# Shaping a minibinder against a pepper glucanase

A tryptophan sits on a loop of the target, a glucan endo-1,3-beta-D-glucosidase-like protein from Capsicum annuum. Acidic residues follow it in the chain, and a nearby strand and loop offer methionine, valine and proline side chains. A 92-residue minibinder meets this surface mainly with its first two helices.

Target sequence: MEKLNVFSCSLVLLFFTSFCQGAKQGSWCVANWFVEDEQLWAYLVKKCKHKQVCKGNQPGMPCYDPNTNHSHASCILNNQYKKKRNREPCPEDIGMIVHMNPSYGDCFYR

Starting binder: MSEETKEEIKVLLQEIYEALERATEDDPEDKDGRALFLAAQDLASVVTDSGATSAALRRAVARLAEAADNFTKGNDNTEEIQDLVEEIQSLV

Predicted complex (target, then binder):
């Protein structure tokens, strides 16, 4: 069941006030829509030398499907972009910044 | 799919992305705008995927068309997106 109201402005004393939900713009780094599959694969091969980086791309994990290089690269790109330490900028050659939340189903992009 | 058709779809997706960014800048959490974004991204993923079947491509285009029909907020951007989706439908 949807729980949107729980983390919105709970205990709001004024009716019809602005809510905290939905109005705030975020940014995510996803795989560029216009690159070739081979570029995405090369990125995955490079990053997955460190198995912890690609743990979320394994079968059974929430972001495994769709099983495409684009989806798997997007997951890694955003995790690297959002790390607290040693974060990476969104690489312009393989990534792109989006301003709509790319999460779907149980696959959550932080 | 031929490389020519793949490139045509990519050009149209670029135009859709740009129109959608304009249409959603004031409300990036709009449910219908987000659904349209996800459908466009899925089509980009399928077009890029060297293993994708014609059936997978047609399904992704159908979902994009449904999402575009549901997105009514964008005024002129909505019309542009719908025209671009119709062009994509003609290619598959």
């Amino acid at each position: 069941m949807e729980k949107l109201n729980v983390f919105s402005c709970s205990l709001v004393l004024l009716f019809f006030t602005s809510f905290c939900q939905g109005a705030k713009q975020g940014s995510w780094c996803v795989a560029n829509w216009f690159v070739e599959d081979e570029q995405l694969w090369a990125y995955l091969v490079k990053k997955c030398k460190h198995k912890q980086v690609c743990k979320g791309n394994q079968p059974g994990m929430p972001c495994y499907d769709p099983n495409t290089n684009h989806s798997h690269a997007s997951c890694i790109l955003n995790n690297q972009y959002k790390k607290k330490r040693n974060r990476e900028p969104c690489p312009e050659d393989i990534g792109m910044i989006v301003h709509m939340n790319p999460s779907y189903g149980d696959c959550f992009y932080r | 799919m031929s490389e020519e058709t793949k490139e045509e779809i990519k050009v149209l997706l670029q135009e859709i992305y740009e129109a959608l960014e304009r249409a959603t800048e004031d409300d990036p959490e709009d449910k219908d705008g987000r659904a349209l974004f996800l459908a466009a991204q899925d089509l980009a993923s399928v077009v890029t995927d060297s293993g994708a079947t014609s059936a997978a491509l047609r399904r992704a285009v159908a979902r994009l068309a449904e999402a575009a029909d549901n997105f009514t907020k964008g005024n002129d951007n909505t019309e542009e997106i719908q025209d671009l989706v119709e062009e994509i439908q003609s290619l598959v």

All structures and outcomes here are computed rather than measured, with each mutation's effect inferred from how the predicted interface scores. Each variant is made from the working design, meaning the best so far, and compared with it.

## The aromatic side chains of the binder

What does Y17V do in the binder's first helix?

Predicted affinity falls, and the tyrosine stays. Y17 rests against target W33, M96 and V98 and hydrogen-bonds to the backbone of I97. Valine keeps only the W33 contact. Binder K10 and L13 gain contacts with W33, but these apparently cannot replace a ring long enough to span the target's loop and strand.

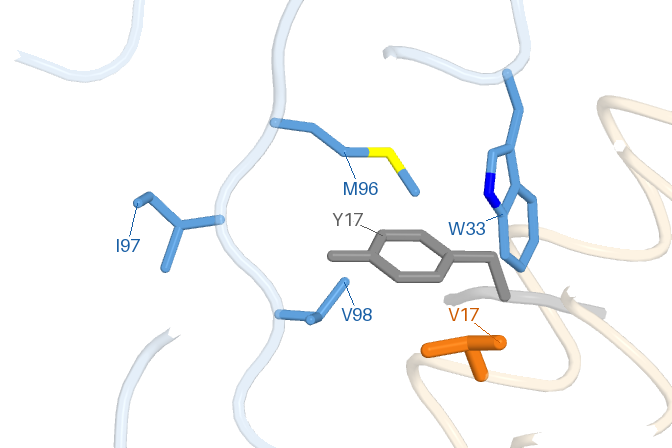
Y17V beside target W33, M96, I97 and V98, with the old side chain gray, the new one orange and the target's residues blue. The close-ups each come from a single predicted structure, whose polar contacts are dashed; the text goes by what most predictions agree on, which may be fewer bonds.

How does the binder fare with D27N in a loop and F37L in the second helix?

This variant is far inferior by the score and is set aside. Position 27 has no stable contact with the target in either form. Binder F37 lies against target W33, V98, M100 and P102, whereas leucine reaches only W33 and M100. Poorer coverage of this nonpolar patch is the likely cause, although the two mutations are not tested separately.

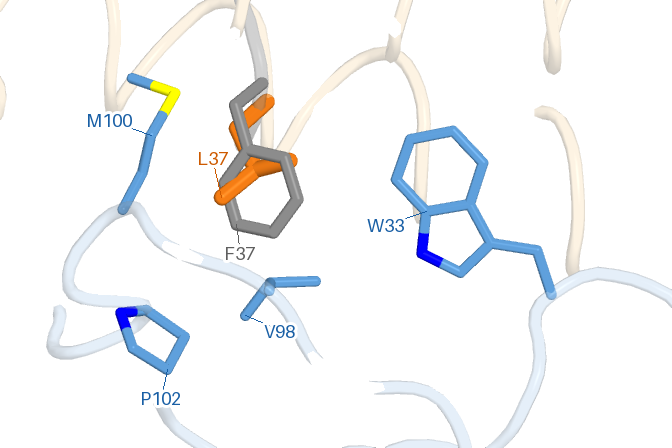
F37L with target W33, V98, M100 and P102.

## Outside the contact surface

What comes of K31E, a charge reversal early in the binder's second helix?

Predicted affinity rises, and K31E enters the working design. Neither lysine nor glutamate touches the target steadily, so the contacts do not explain the gain. Glutamate often suits the beginning of a helix, which is one possible reason.

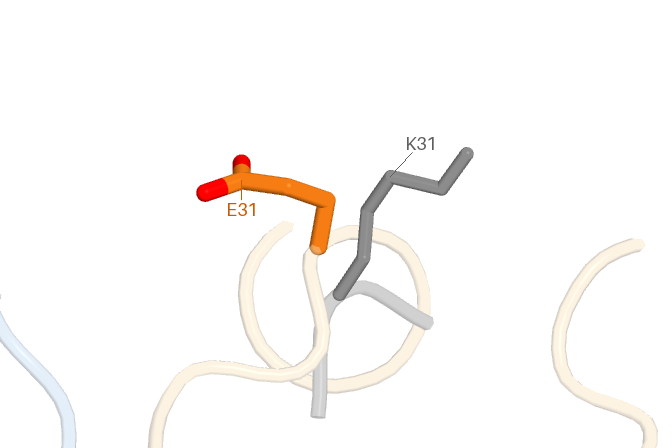
K31E, with no target residue close enough to be drawn.

And S90E, in the binder's fourth helix?

The score is about level, so serine stays. Neither residue makes a lasting contact with the target. Elsewhere, binder S45 and S50 lose hydrogen bonds to target T68 and D37, and binder L13 meets target F34, with little net effect.

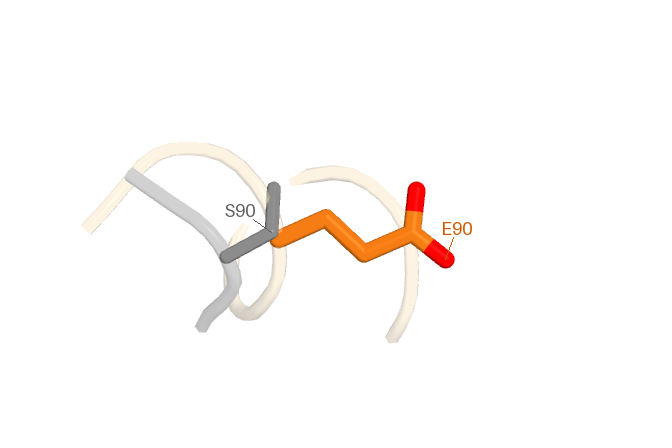
S90E, with no target residue near enough to show.

## Along the second helix and beyond

What happens when the binder's second helix takes A44V and T48F together?

The pair is inferior by the score and is dropped. V44 keeps alanine's contact with target W33 and adds H70. Where T48 only grazes the target, F48 presses against V35, D37, L40 and H70. Meanwhile, binder Q41 loses its hydrogen bond and packing with W33, and binder Y17 leaves target M96. The added bulk may disturb the fit of neighboring side chains, though neither mutation can be blamed alone.

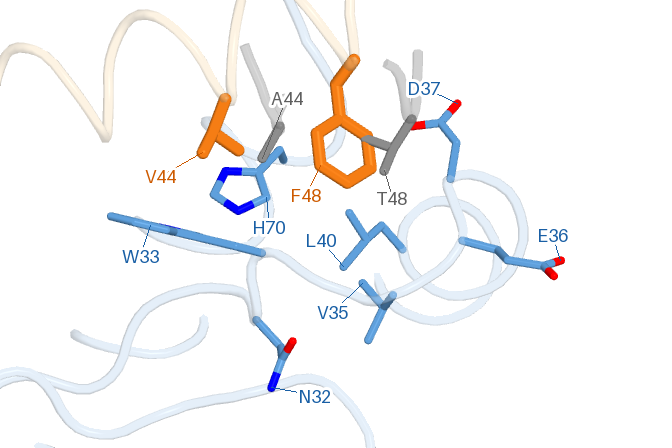
T48F and A44V among target residues including W33, V35, D37, L40 and H70.

What about E7R in the binder's first helix with R34V in its second?

This variant is superior by the score, and both mutations are carried forward. Position 7 has no steady target contact just before or after the change. Binder R34 hydrogen-bonds to the backbone of target N101 and S103, and valine trades those bonds for nonpolar contact with M100. Elsewhere, binder K10 gains a hydrogen bond to the backbone of target V35 and binder L13 meets W33, while binder Q41 loses its hydrogen bond to W33.

Replacing a long, flexible arginine may help, as may a more positive first helix near the acidic target E36. The credit cannot be divided between them.

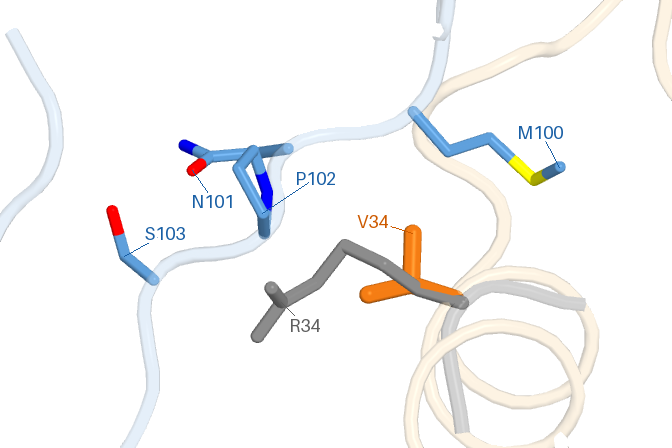
R34V beside target M100, N101, P102 and S103.

Does T72V, in a later loop of the binder, make a difference?

Predicted affinity holds about steady, and threonine is retained. The mutation exchanges a hydroxyl for a methyl group at a position that does not engage the target, and the interface contacts stay the same.

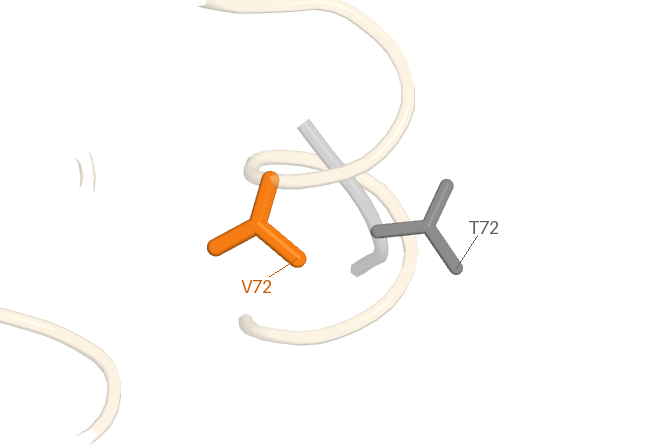
T72V, with no target residue within drawing distance.

How does F37L fare alongside D49S, in the loop after the binder's second helix?

Predicted affinity falls steeply, and neither mutation is kept. Leucine again holds target W33 and M100 but lets go of V98 and P102. S49 removes a negative charge near target D37, which ought to be helpful, though it also loses aspartate's contact with target T68. F37L now appears in two much poorer variants with different partners, which points to the missing ring without isolating it.

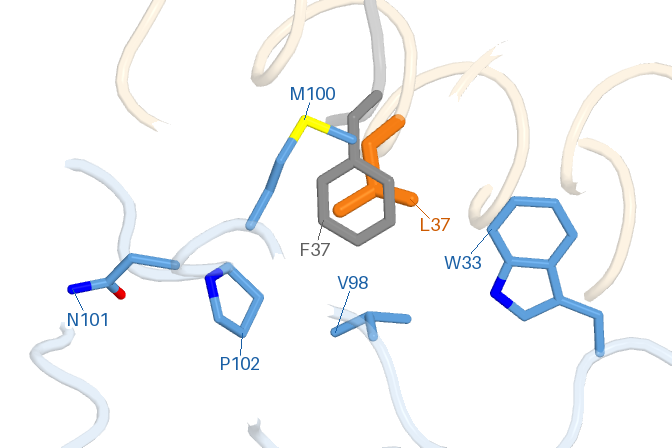
F37L with target W33, V98, M100, N101 and P102.

## The first helix, the following loop and their neighbors

What is the effect of P28V, in the loop joining the binder's first two helices?

By the score it is far inferior, so proline stays. Both residues only brush target H99 and M100, and direct contacts do not account for the loss. Proline restricts the backbone, so it may hold this loop in a shape that positions both helices.

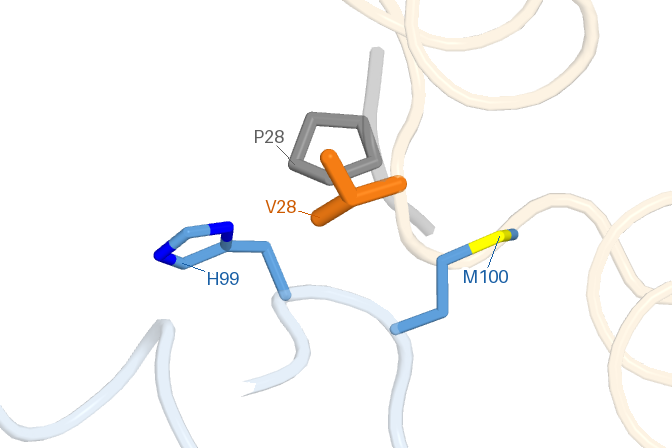
P28V near target H99 and M100.

Where does K10G, in the first helix, leave the binder?

Predicted affinity falls, and the working design keeps lysine. K10 lies against target F34 and hydrogen-bonds to the backbone of V35, while glycine scarcely reaches W33 and F34. Lysine seems useful for both its hydrocarbon stem and its polar tip, and glycine may also loosen the helix.

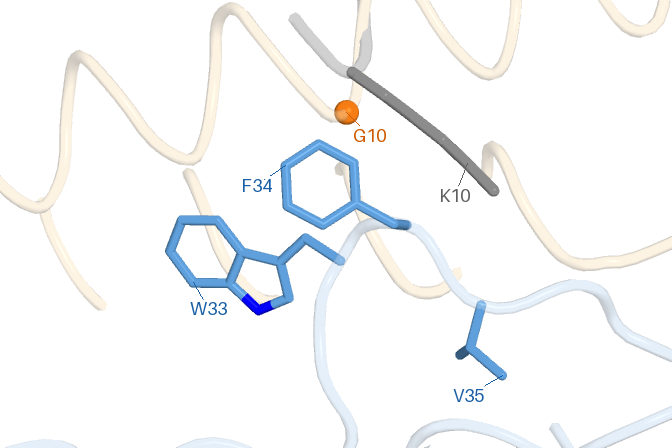
K10G beside target W33, F34 and V35.

What if the binder takes P28F in the loop and A44L in the second helix?

The result is far inferior by the score and is discarded. F28 settles against target H99 and M100, which proline hardly touches, and L44 adds target H70 to alanine's contact with W33. However, binder T24 loses M100 and binder Q41 loses W33. The outcome fits both a need for proline at 28 and limited room at 44, and this variant cannot tell the two apart.

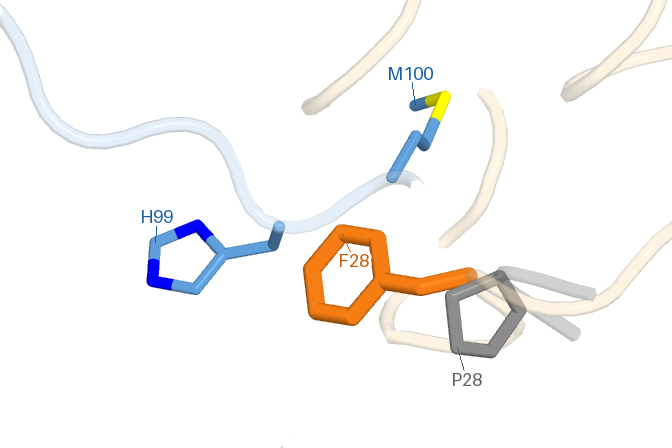
P28F with target H99 and M100.

How do T24S in the binder's first helix and L38M in its second work out?

Predicted affinity falls sharply, and both are left behind. S24 still touches target M100, and M38 keeps leucine's contact with target P102 while adding Y104, so the contacts offer no clear explanation. Losing threonine's methyl group or gaining a more flexible chain at 38 might make the fit less snug.

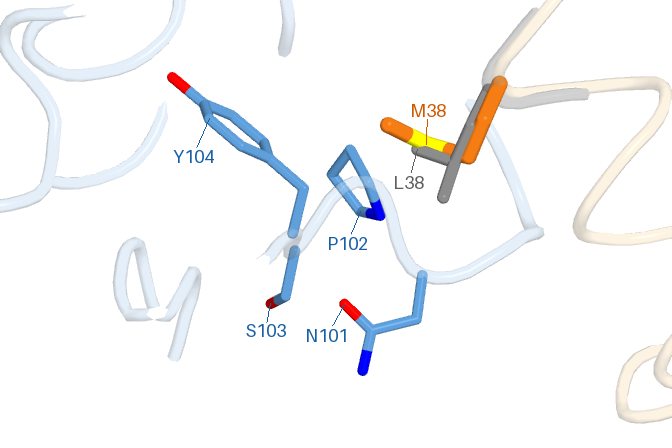
L38M beside target N101, P102, S103 and Y104.

## Facing target W33 and M100

What does Q41M do in the middle of the binder's second helix?

Predicted affinity rises greatly, and Q41M joins the working design. By this stage, Q41 touches target W33 without hydrogen-bonding to it. Methionine keeps that contact and also reaches target V30. Nearby, binder Q14 gains contact with W33 and binder Y17 with M100, while binder F37 loses W33. A nonpolar side chain probably suits this spot better than an amide, which is costly to bury without a partner.

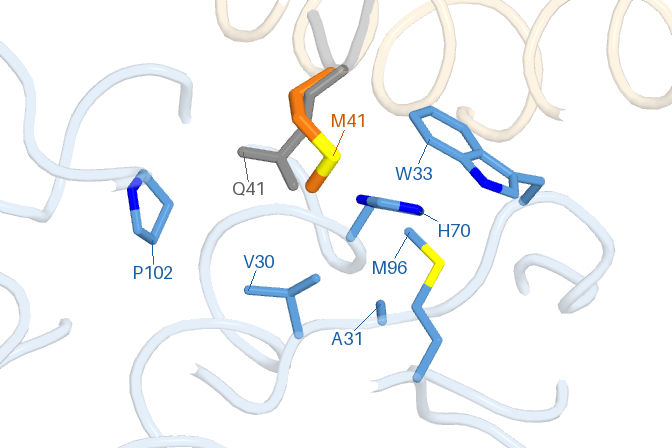
Q41M among target V30, A31, W33, H70, M96 and P102.

What follows from V34E, earlier in the same helix?

The score barely moves, and valine remains. In the current working design, V34 only skims target M100 and N101, and glutamate does the same. Since a charged residue serves about as well, the earlier gain from E7R with R34V is unlikely to rest on valine's nonpolar contact.

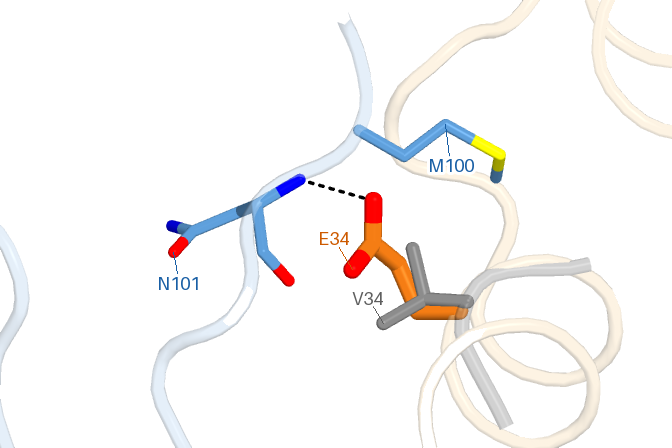
V34E near target M100 and N101.

How does the binder respond to Y17M in its first helix and G33S in its second?

This variant is far inferior by the score and is not adopted. Y17 now lies against target W33, V98 and M100 and hydrogen-bonds to the backbone of H99. Methionine, like valine before it, retains only W33. Binder position 33 makes just glancing contact with M100 as either glycine or serine. Losing tyrosine is the more evident explanation, though G33S may contribute.

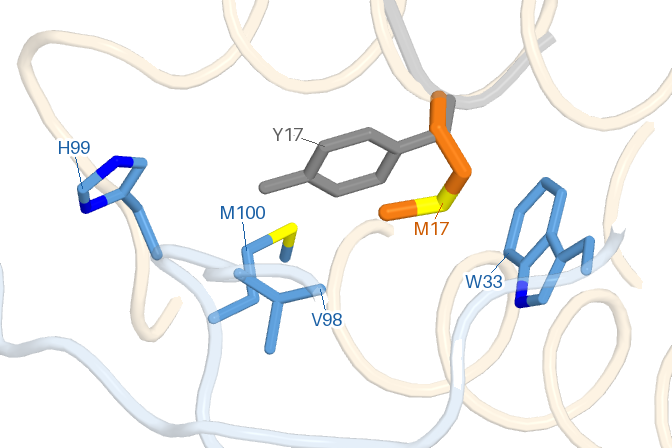
Y17M with target W33, V98, H99 and M100.

What happens with M41I in the binder's second helix?

Predicted affinity is essentially unchanged, so methionine stays. Isoleucine touches target W33 but no longer V30. This suggests that the benefit over glutamine comes from placing a nonpolar side chain against W33, and that reaching V30 is optional.

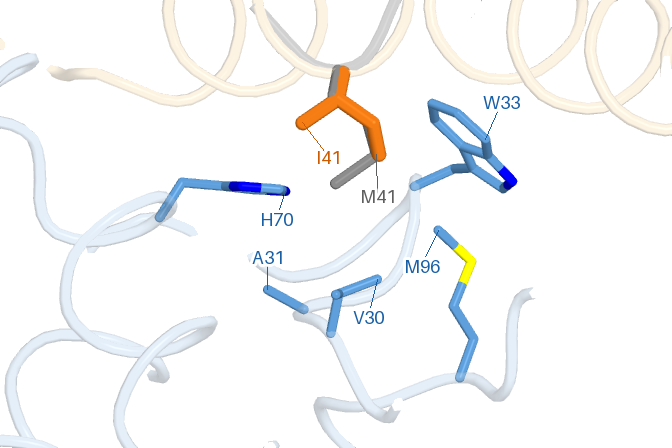
M41I among target V30, A31, W33, H70 and M96.

## The whole interface

The best design overall carries E7R, K31E, R34V and Q41M, and it is far superior to the start by the score.

Final binder: MSEETKREIKVLLQEIYEALERATEDDPEDEDGVALFLAAMDLASVVTDSGATSAALRRAVARLAEAADNFTKGNDNTEEIQDLVEEIQSLV

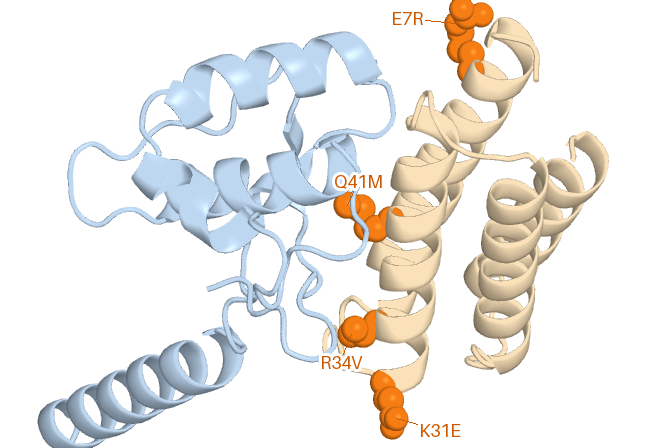
The whole final complex, with the target pale blue, the binder pale orange and the side chains that differ from the start as orange spheres.

What does this target want from a binder?

The predictions favor nonpolar cover over target W33 and the neighboring V98, M100 and P102. On the binder, that means methionine or isoleucine at 41, a tyrosine at 17 that spans the patch and hydrogen-bonds to the target backbone, and probably phenylalanine at 37. Around this center, they favor lysine at 10 against the target's W33 to V35 loop, proline at 28, and glutamate over lysine at 31. Binder position 34 accepts valine or glutamate, and the mutations tried at 72 and 90 matter little.

The predictions disfavor replacing the binder's rings at 17 and 37 with the aliphatic side chains tried, stripping the side chain from 10, or removing the loop proline. On evidence from paired mutations only, they also favor leaving binder A44 and T48 small and keeping T24 and L38. Several variants reach additional target residues and still lose predicted affinity, so a new contact is best judged together with what it displaces.